Biochemist: What is the target, and where does the binder sit?

Structural biologist: It is a helix-turn-helix protein from Eubacteriales, possibly a single domain of it. The modelled site covers parts of its helices and the adjoining loops.

Biochemist: Here is the target sequence: MIKIHLSKILGEKRMSQAELARITNIRPNTISEIYNELIERINLEHLDKICEVLNCDVADLIEHIPNKRR

And here is the starting design, a 94-residue minibinder: SLIANELNKLLNFEGKSATEINKIINRIGDLIVKAESLSPKEIRRLIRDFDKALALAEKAAKAVPQPPPSPDYMSPLEMVAVAKQELAELKRRA

The two are predicted to dock like this:
Amino acid sequence: MIKIHLSKILGEKRMSQAELARITNIRPNTISEIYNELIERINLEHLDKICEVLNCDVADLIEHIPNKRR
Amino acid sequence: SLIANELNKLLNFEGKSATEINKIINRIGDLIVKAESLSPKEIRRLIRDFDKALALAEKAAKAVPQPPPSPDYMSPLEMVAVAKQELAELKRRA
């Protein structure tokens, strides 16, 4: 499975979704979909902007967790 | 106050492009977030200043050509709406 850690990182930095959307110039609905792990496709430019603002690597934001079942 | 002084320096929208207006709105939003650390009394004194600033930003945003819709950026009007959400949260703390 793919885990998205945006909620954890925003909590650590005490940054709201609205602040992130404004600084990155990414629509609030897109930020919300990433935050709630509802997004199915992610724009690489959005990843770049988010990682730059949050001062993190893509690996901090997106993690592959090995699937235990086949 | 220091935040009010910085805010007043930002309120020049004359002749600005959509990109420049978005930069001004971003700085207003940063000041709204900075105000969250102030006492409720100080926040209440700033709310009128922030309301006025965002009303001026909205007027300027309406006066520029709206860019085509894009998943990769927000228009000035959309940016104002986001900053207004942050101001509403600040008002709830006061």

How do they meet?

Structural biologist: The binder's second and fourth helices face target A18, E19 and R22, while the loop before its fourth helix runs past target N25, R27 and P28. All the structures and outcomes are computed, so experiments might tell a different story.

Biochemist: Round 1 tries N26D+D30A+M79R+E86V in the binder. What happens?

Structural biologist: A large predicted loss, so the start remains the working design. Originally, all these positions meet target R22: binder N26 hydrogen-bonds to it, D30 and E86 form salt bridges, and M79 lies against it. The variant cannot be placed reliably. Removing acids and adding a positive charge near an arginine is plausibly unfavorable, though no single substitution can be blamed.

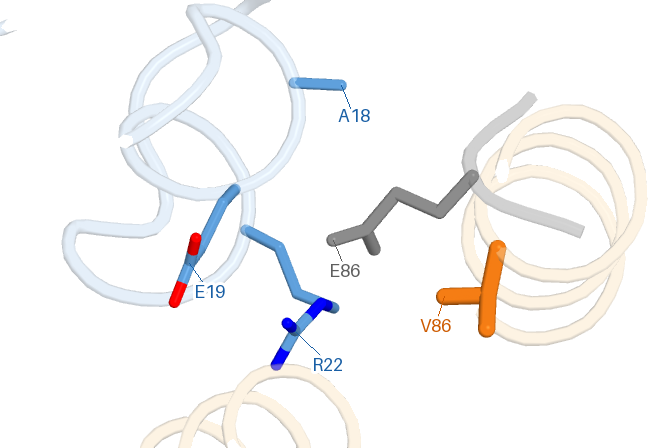
E86V laid onto the earlier pose, with the old side chain gray, the new one orange, and target A18, E19 and R22 blue. The close-ups each come from a single predicted structure, whose polar contacts are dashed; some don't hold up in repeat predictions, and the text doesn't count them.

Biochemist: What about N26Q+E36R, both in the second helix, in round 2?

Structural biologist: Predicted affinity rises, and this becomes the working design. The longer Q26 keeps the asparagine's contacts with target R22 and adds a hydrogen bond to that residue's backbone. Binder E36 has no steady partner, whereas R36 forms a salt bridge with target E19 and a hydrogen bond to the backbone of target R14. Either substitution, or both, could account for the gain.

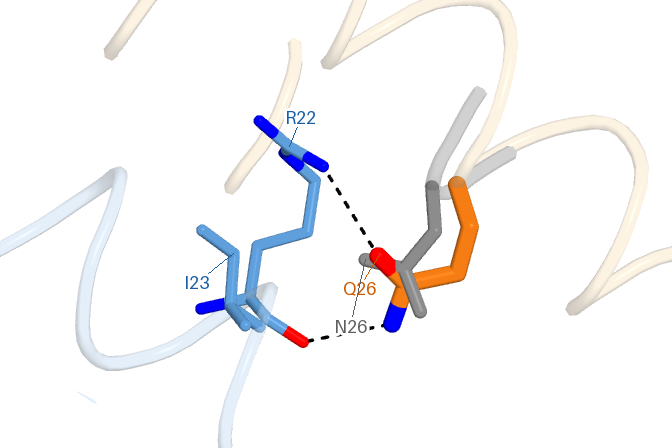
N26Q beside target R22 and I23.

Biochemist: How does round 3 go, with D72A+E89L?

Structural biologist: It scores far below the working design. In the binder's loop, D72 sits near the like-charged target E45 but makes a backbone hydrogen bond with target K49. In the fourth helix, E89 hydrogen-bonds to target S16. Both nonpolar replacements only graze the target, so the lost bonds may outweigh any relief from repulsion.

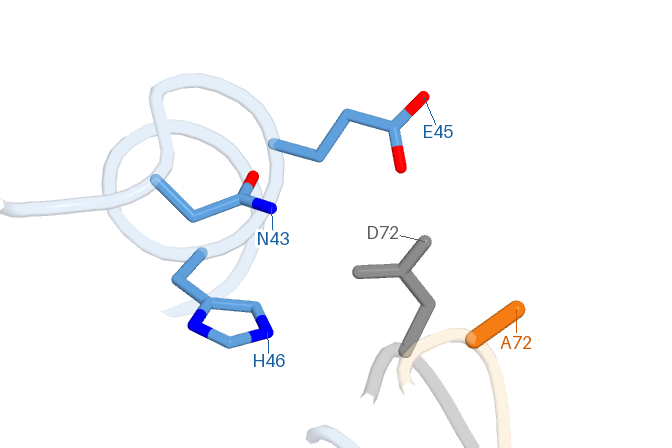
D72A with target N43, E45 and H46.

Biochemist: Round 4 puts S70E in that loop.

Structural biologist: The modelled interaction gets weaker. Position 70 keeps its backbone hydrogen bond to target R27, and binder P71 and Y73 gain their own. Binder D72 trades its bond with target K49 for one with target H46. These contacts do not readily explain the loss.

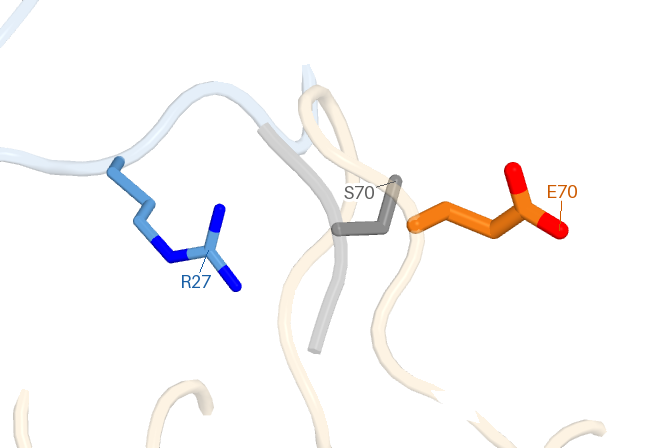
S70E next to target R27.

Biochemist: And V33A+E78R in round 5?

Structural biologist: Predicted affinity falls sharply. Binder V33, in the second helix, rests against target E19, which alanine hardly reaches. In the fourth helix, E78 forms a salt bridge with target R27, while R78 sets positive against positive. Both changes look unfavorable, but their effects are not separated.

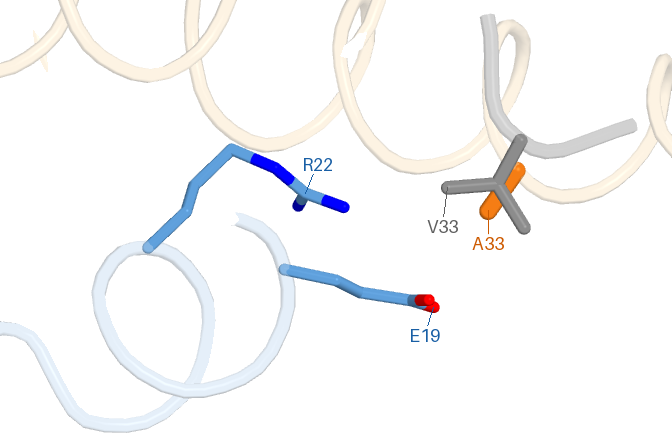
V33A with target E19 and R22.

Biochemist: What does E89H do by itself in round 6?

Structural biologist: It brings a large predicted loss. The hydrogen bond to target S16 disappears, histidine finds no lasting partner, and binder E86 ends up near the like-charged target E19. Glutamate's reach and its ability to accept a bond from a serine hydroxyl probably matter here.

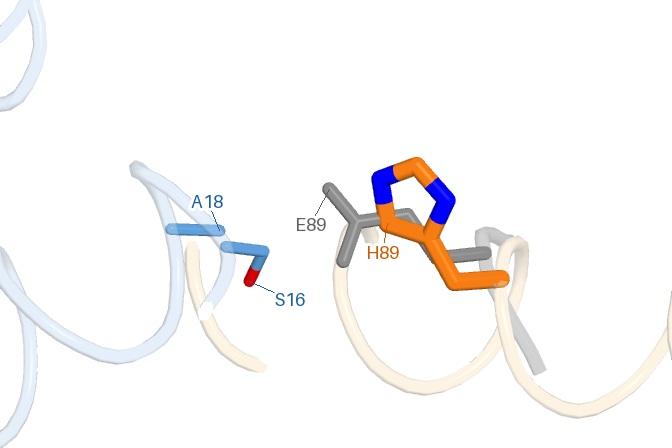
E89H near target S16 and A18.

Biochemist: Round 7 is S37A, in the second helix.

Structural biologist: It scores about level with the working design and is not carried forward. Neither serine nor alanine engages the target steadily, so the hydroxyl seems dispensable.

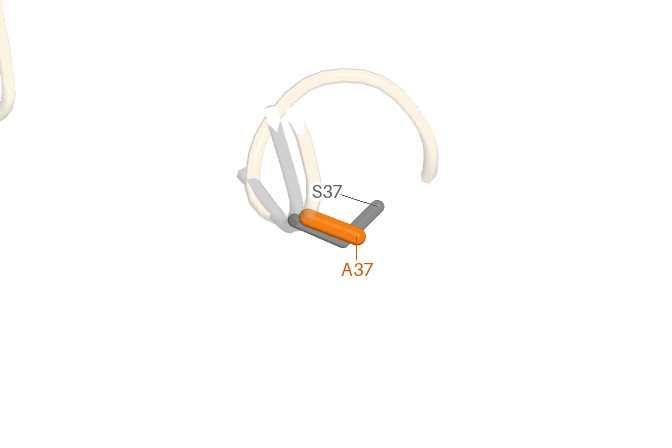
S37A, with no target residue close enough to draw.

Biochemist: What comes of V33H+M74T+M79L+E89I in round 8?

Structural biologist: The modelled interaction gets much weaker, with no dependable placement of the binder. In the working design, loop residue M74 lies along target N25, I26 and R27, and binder M79 touches target R22. Shorter, branched side chains may fit less well than flexible methionines, but the binder's partners for target E19 and S16 change too.

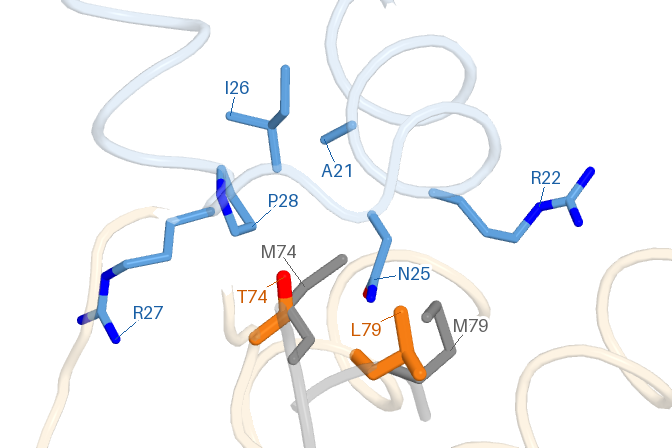
M74T+M79L with target R22, N25, I26 and R27.

Biochemist: Round 9 combines N5H+K23E+P65K+Y73L. How does it fare?

Structural biologist: A predicted gain, and all of them enter the working design. Binder Y73 only brushes target N25 and R27, whereas L73 makes a backbone hydrogen bond to that arginine, although binder D72 loses its bond to target K49. Leucine may let the loop settle differently. Binder positions 5, 23 and 65 have no steady target contact before or after, yet could contribute indirectly.

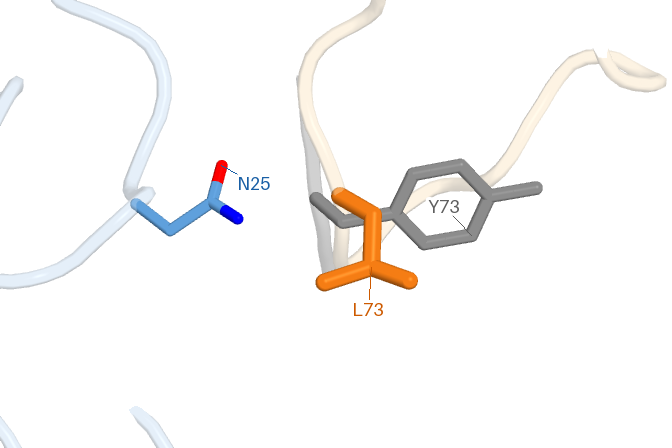
Y73L beside target N25.

Biochemist: What about Q26V+E78L in round 10?

Structural biologist: That scores far below the working design. V26 still touches target R22 and keeps the backbone hydrogen bond, but cannot make glutamine's side-chain bonds. L78 lies against target R27 and P28 without the salt bridge. Bonds from binder S70, L73 and E89 also vanish. Nonpolar contact appears a poor replacement for polar pairing with these arginines.

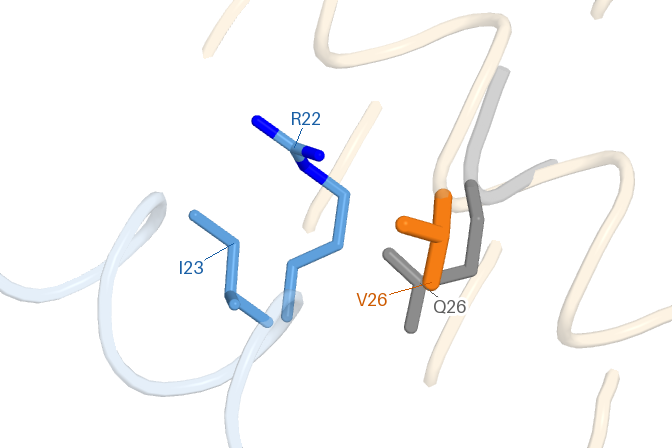
Q26V with target R22 and I23.

Biochemist: Round 11 makes the loop substitution S75T.

Structural biologist: Predicted affinity falls. Neither residue has a lasting target contact, so the interface offers no explanation. Threonine's branching might alter the loop's preferred shape.

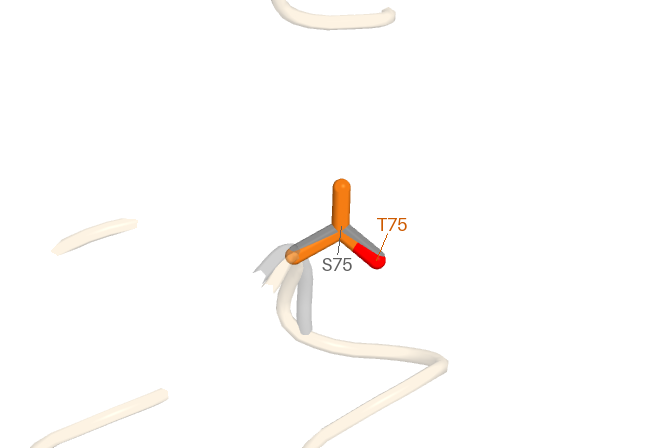
S75T, with no target residue within drawing range.

Biochemist: And round 12, V33M+S70N+L73F+E89V?

Structural biologist: The predicted loss is large. M33 reaches target I23 as well as E19, and N70 keeps the backbone bond to target R27. However, F73 gives up its own backbone bond and leans on target N25, while V89 loses target S16. That missing serine bond echoes round 6, though it is not isolated here.

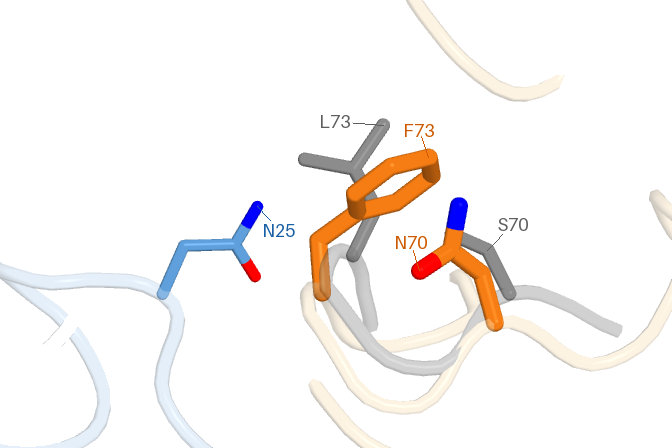
L73F+S70N near target N25.

Biochemist: How does V82E, in the fourth helix, do in round 13?

Structural biologist: Predicted affinity falls steeply. Binder V82 nestles among target A18, R22 and P28, and with glutamate there is no trustworthy bound arrangement. An acid near arginine sounds attractive, but this spot is probably a snug nonpolar patch, where burying a larger, charged group is costly.

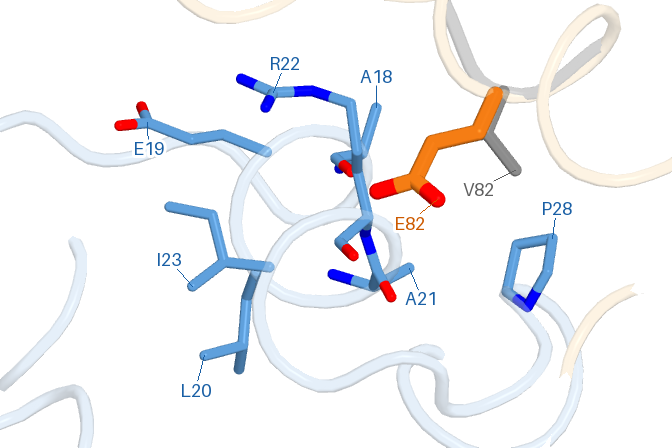
V82E laid onto the earlier pose, among target A18, A21, R22 and P28.

Biochemist: Round 14 pairs D72K+E89I.

Structural biologist: It scores below the working design. K72 turns the repulsion from target E45 into a salt bridge, but I89 scarcely reaches target S16, and binder L73 and Q85 lose contacts too. The drop is milder than in other rounds that replace E89, so lysine may compensate in part, though it is never tried alone.

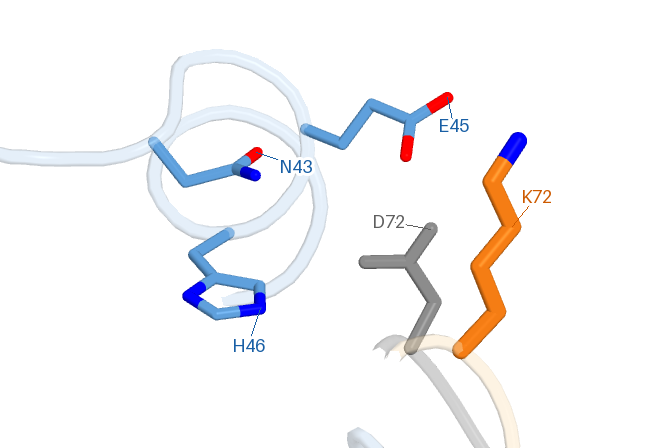
D72K with target N43, E45 and H46.

Biochemist: What happens with M74R in round 15?

Structural biologist: The modelled interaction gets far weaker. Binder M74 makes a backbone hydrogen bond to target N25 and fits against that residue and target R27. The variant's position is too uncertain to assign contacts. A positive side chain beside the target's arginine is a likely problem, as is losing methionine's nonpolar fit.

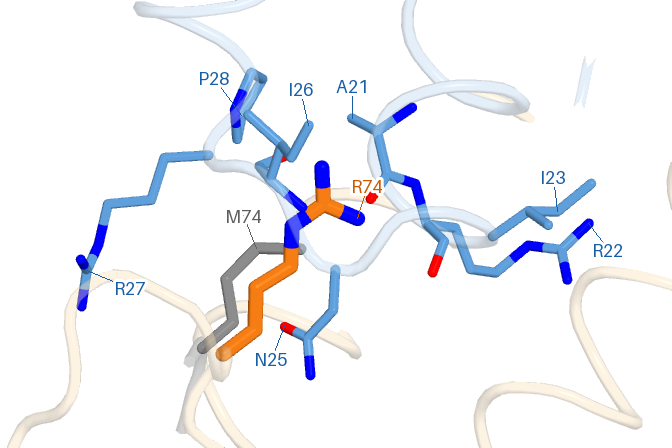
M74R laid onto the earlier pose, near target N25, I26, R27 and P28.

Biochemist: And R36I+P71D in round 16?

Structural biologist: A predicted loss. Isoleucine cannot keep binder R36's salt bridge with target E19. In the loop, P71 has a backbone hydrogen bond to target R27, which D71 merely skims. The lost charge pair, a loop loosened without proline, or both could be responsible.

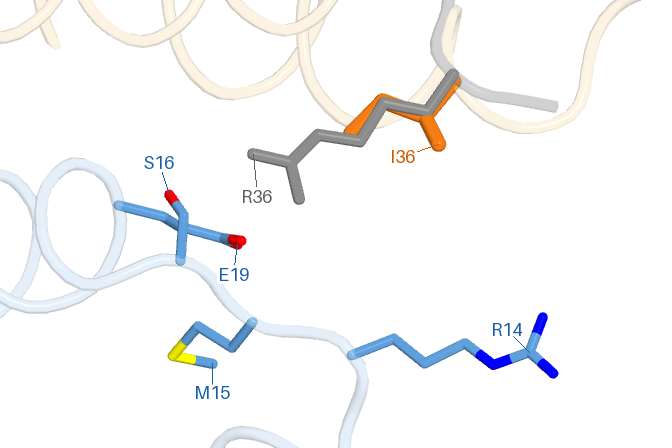
R36I with target R14, S16 and E19.

Biochemist: Round 17 places A63K in the third helix.

Structural biologist: It scores above the working design and replaces it. Neither residue contacts the target steadily. Elsewhere, binder L73 and M79 come to rest against target N25, while binder S70 loses its backbone bond to target R27. The effect seems indirect, and the contacts leave its cause open.

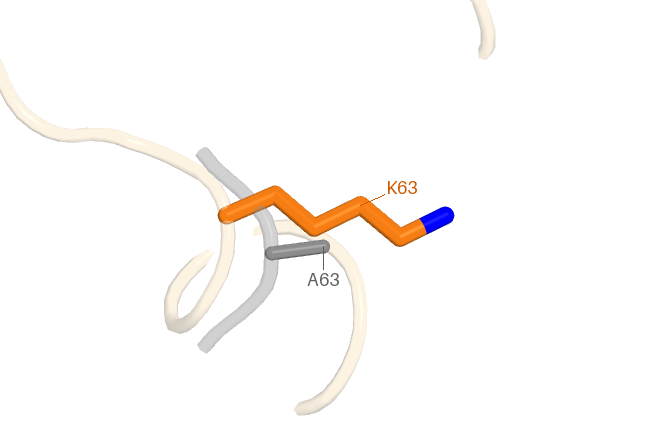
A63K, with no target residue near enough to show.

Biochemist: What does N8E+Q26S+V33K+L73I give in round 18?

Structural biologist: A large predicted loss. K33 gains a salt bridge with target E19, but binder R36 loses its own, suggesting competition. The shorter S26 misses the backbone of target R22, and I73 keeps its bond to target R27 but leaves target N25. Binder position 8 has no steady contact either way.

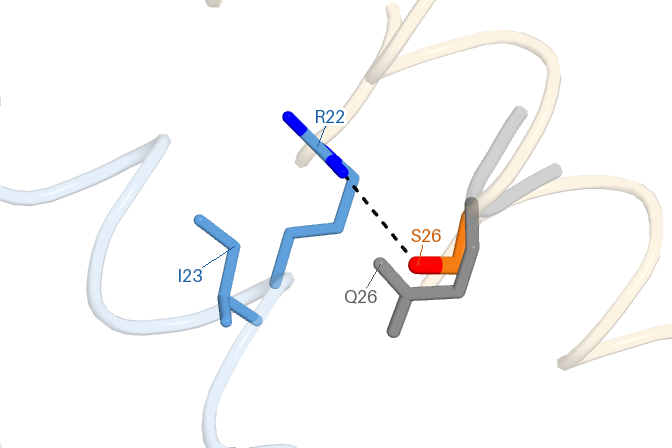
Q26S beside target R22 and I23.

Biochemist: How about I25M+Q26L+Q85M+E86M in round 19?

Structural biologist: Predicted affinity falls a long way, and no reliable complex emerges. Binder I25 only grazes target R22, but Q26 hydrogen-bonds to it and E86 forms a salt bridge, while binder Q85 rests on target A18. As in round 1, stripping polar partners from that arginine is a plausible cause.

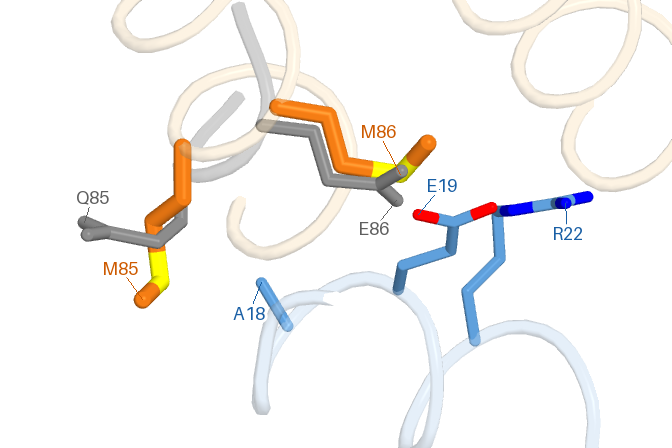
E86M+Q85M with target A18, E19 and R22.

Biochemist: Which design comes out best overall?

Structural biologist: The one from round 17, which scores far above the start and has a confidently predicted interface. It carries N5H+K23E+N26Q+E36R+A63K+P65K+Y73L.

Its sequence is: SLIAHELNKLLNFEGKSATEINEIIQRIGDLIVKARSLSPKEIRRLIRDFDKALALAEKAAKKVKQPPPSPDLMSPLEMVAVAKQELAELKRRA

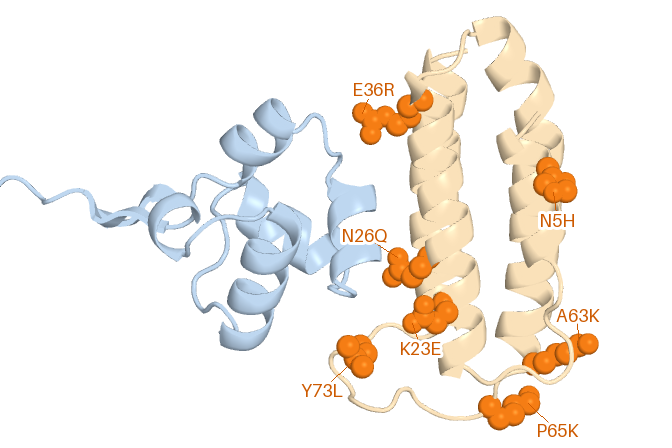
The whole final complex, with the target pale blue, the binder pale orange, and side chains that differ from the start as orange spheres.

Biochemist: So what does this target want from a binder?

Structural biologist: The predictions favor polar partners for its arginines: binder Q26, D30 and E86 around target R22, and binder E78 plus the loop backbone at P71 and L73 for target R27. They also favor binder R36 opposite target E19, and binder E89 reaching target S16. Between these, they prefer nonpolar side chains at binder V33, M74, M79 and V82. Single substitutions support M74, V82 and E89 most directly, while the rest depend on contacts and combined changes.

The predictions disfavor charge at binder positions 74 and 82, nonpolar replacements for the arginines' polar partners, and giving up E89. The binder's loop also calls for care, since even a small substitution, or one that adds hydrogen bonds, can lower predicted affinity.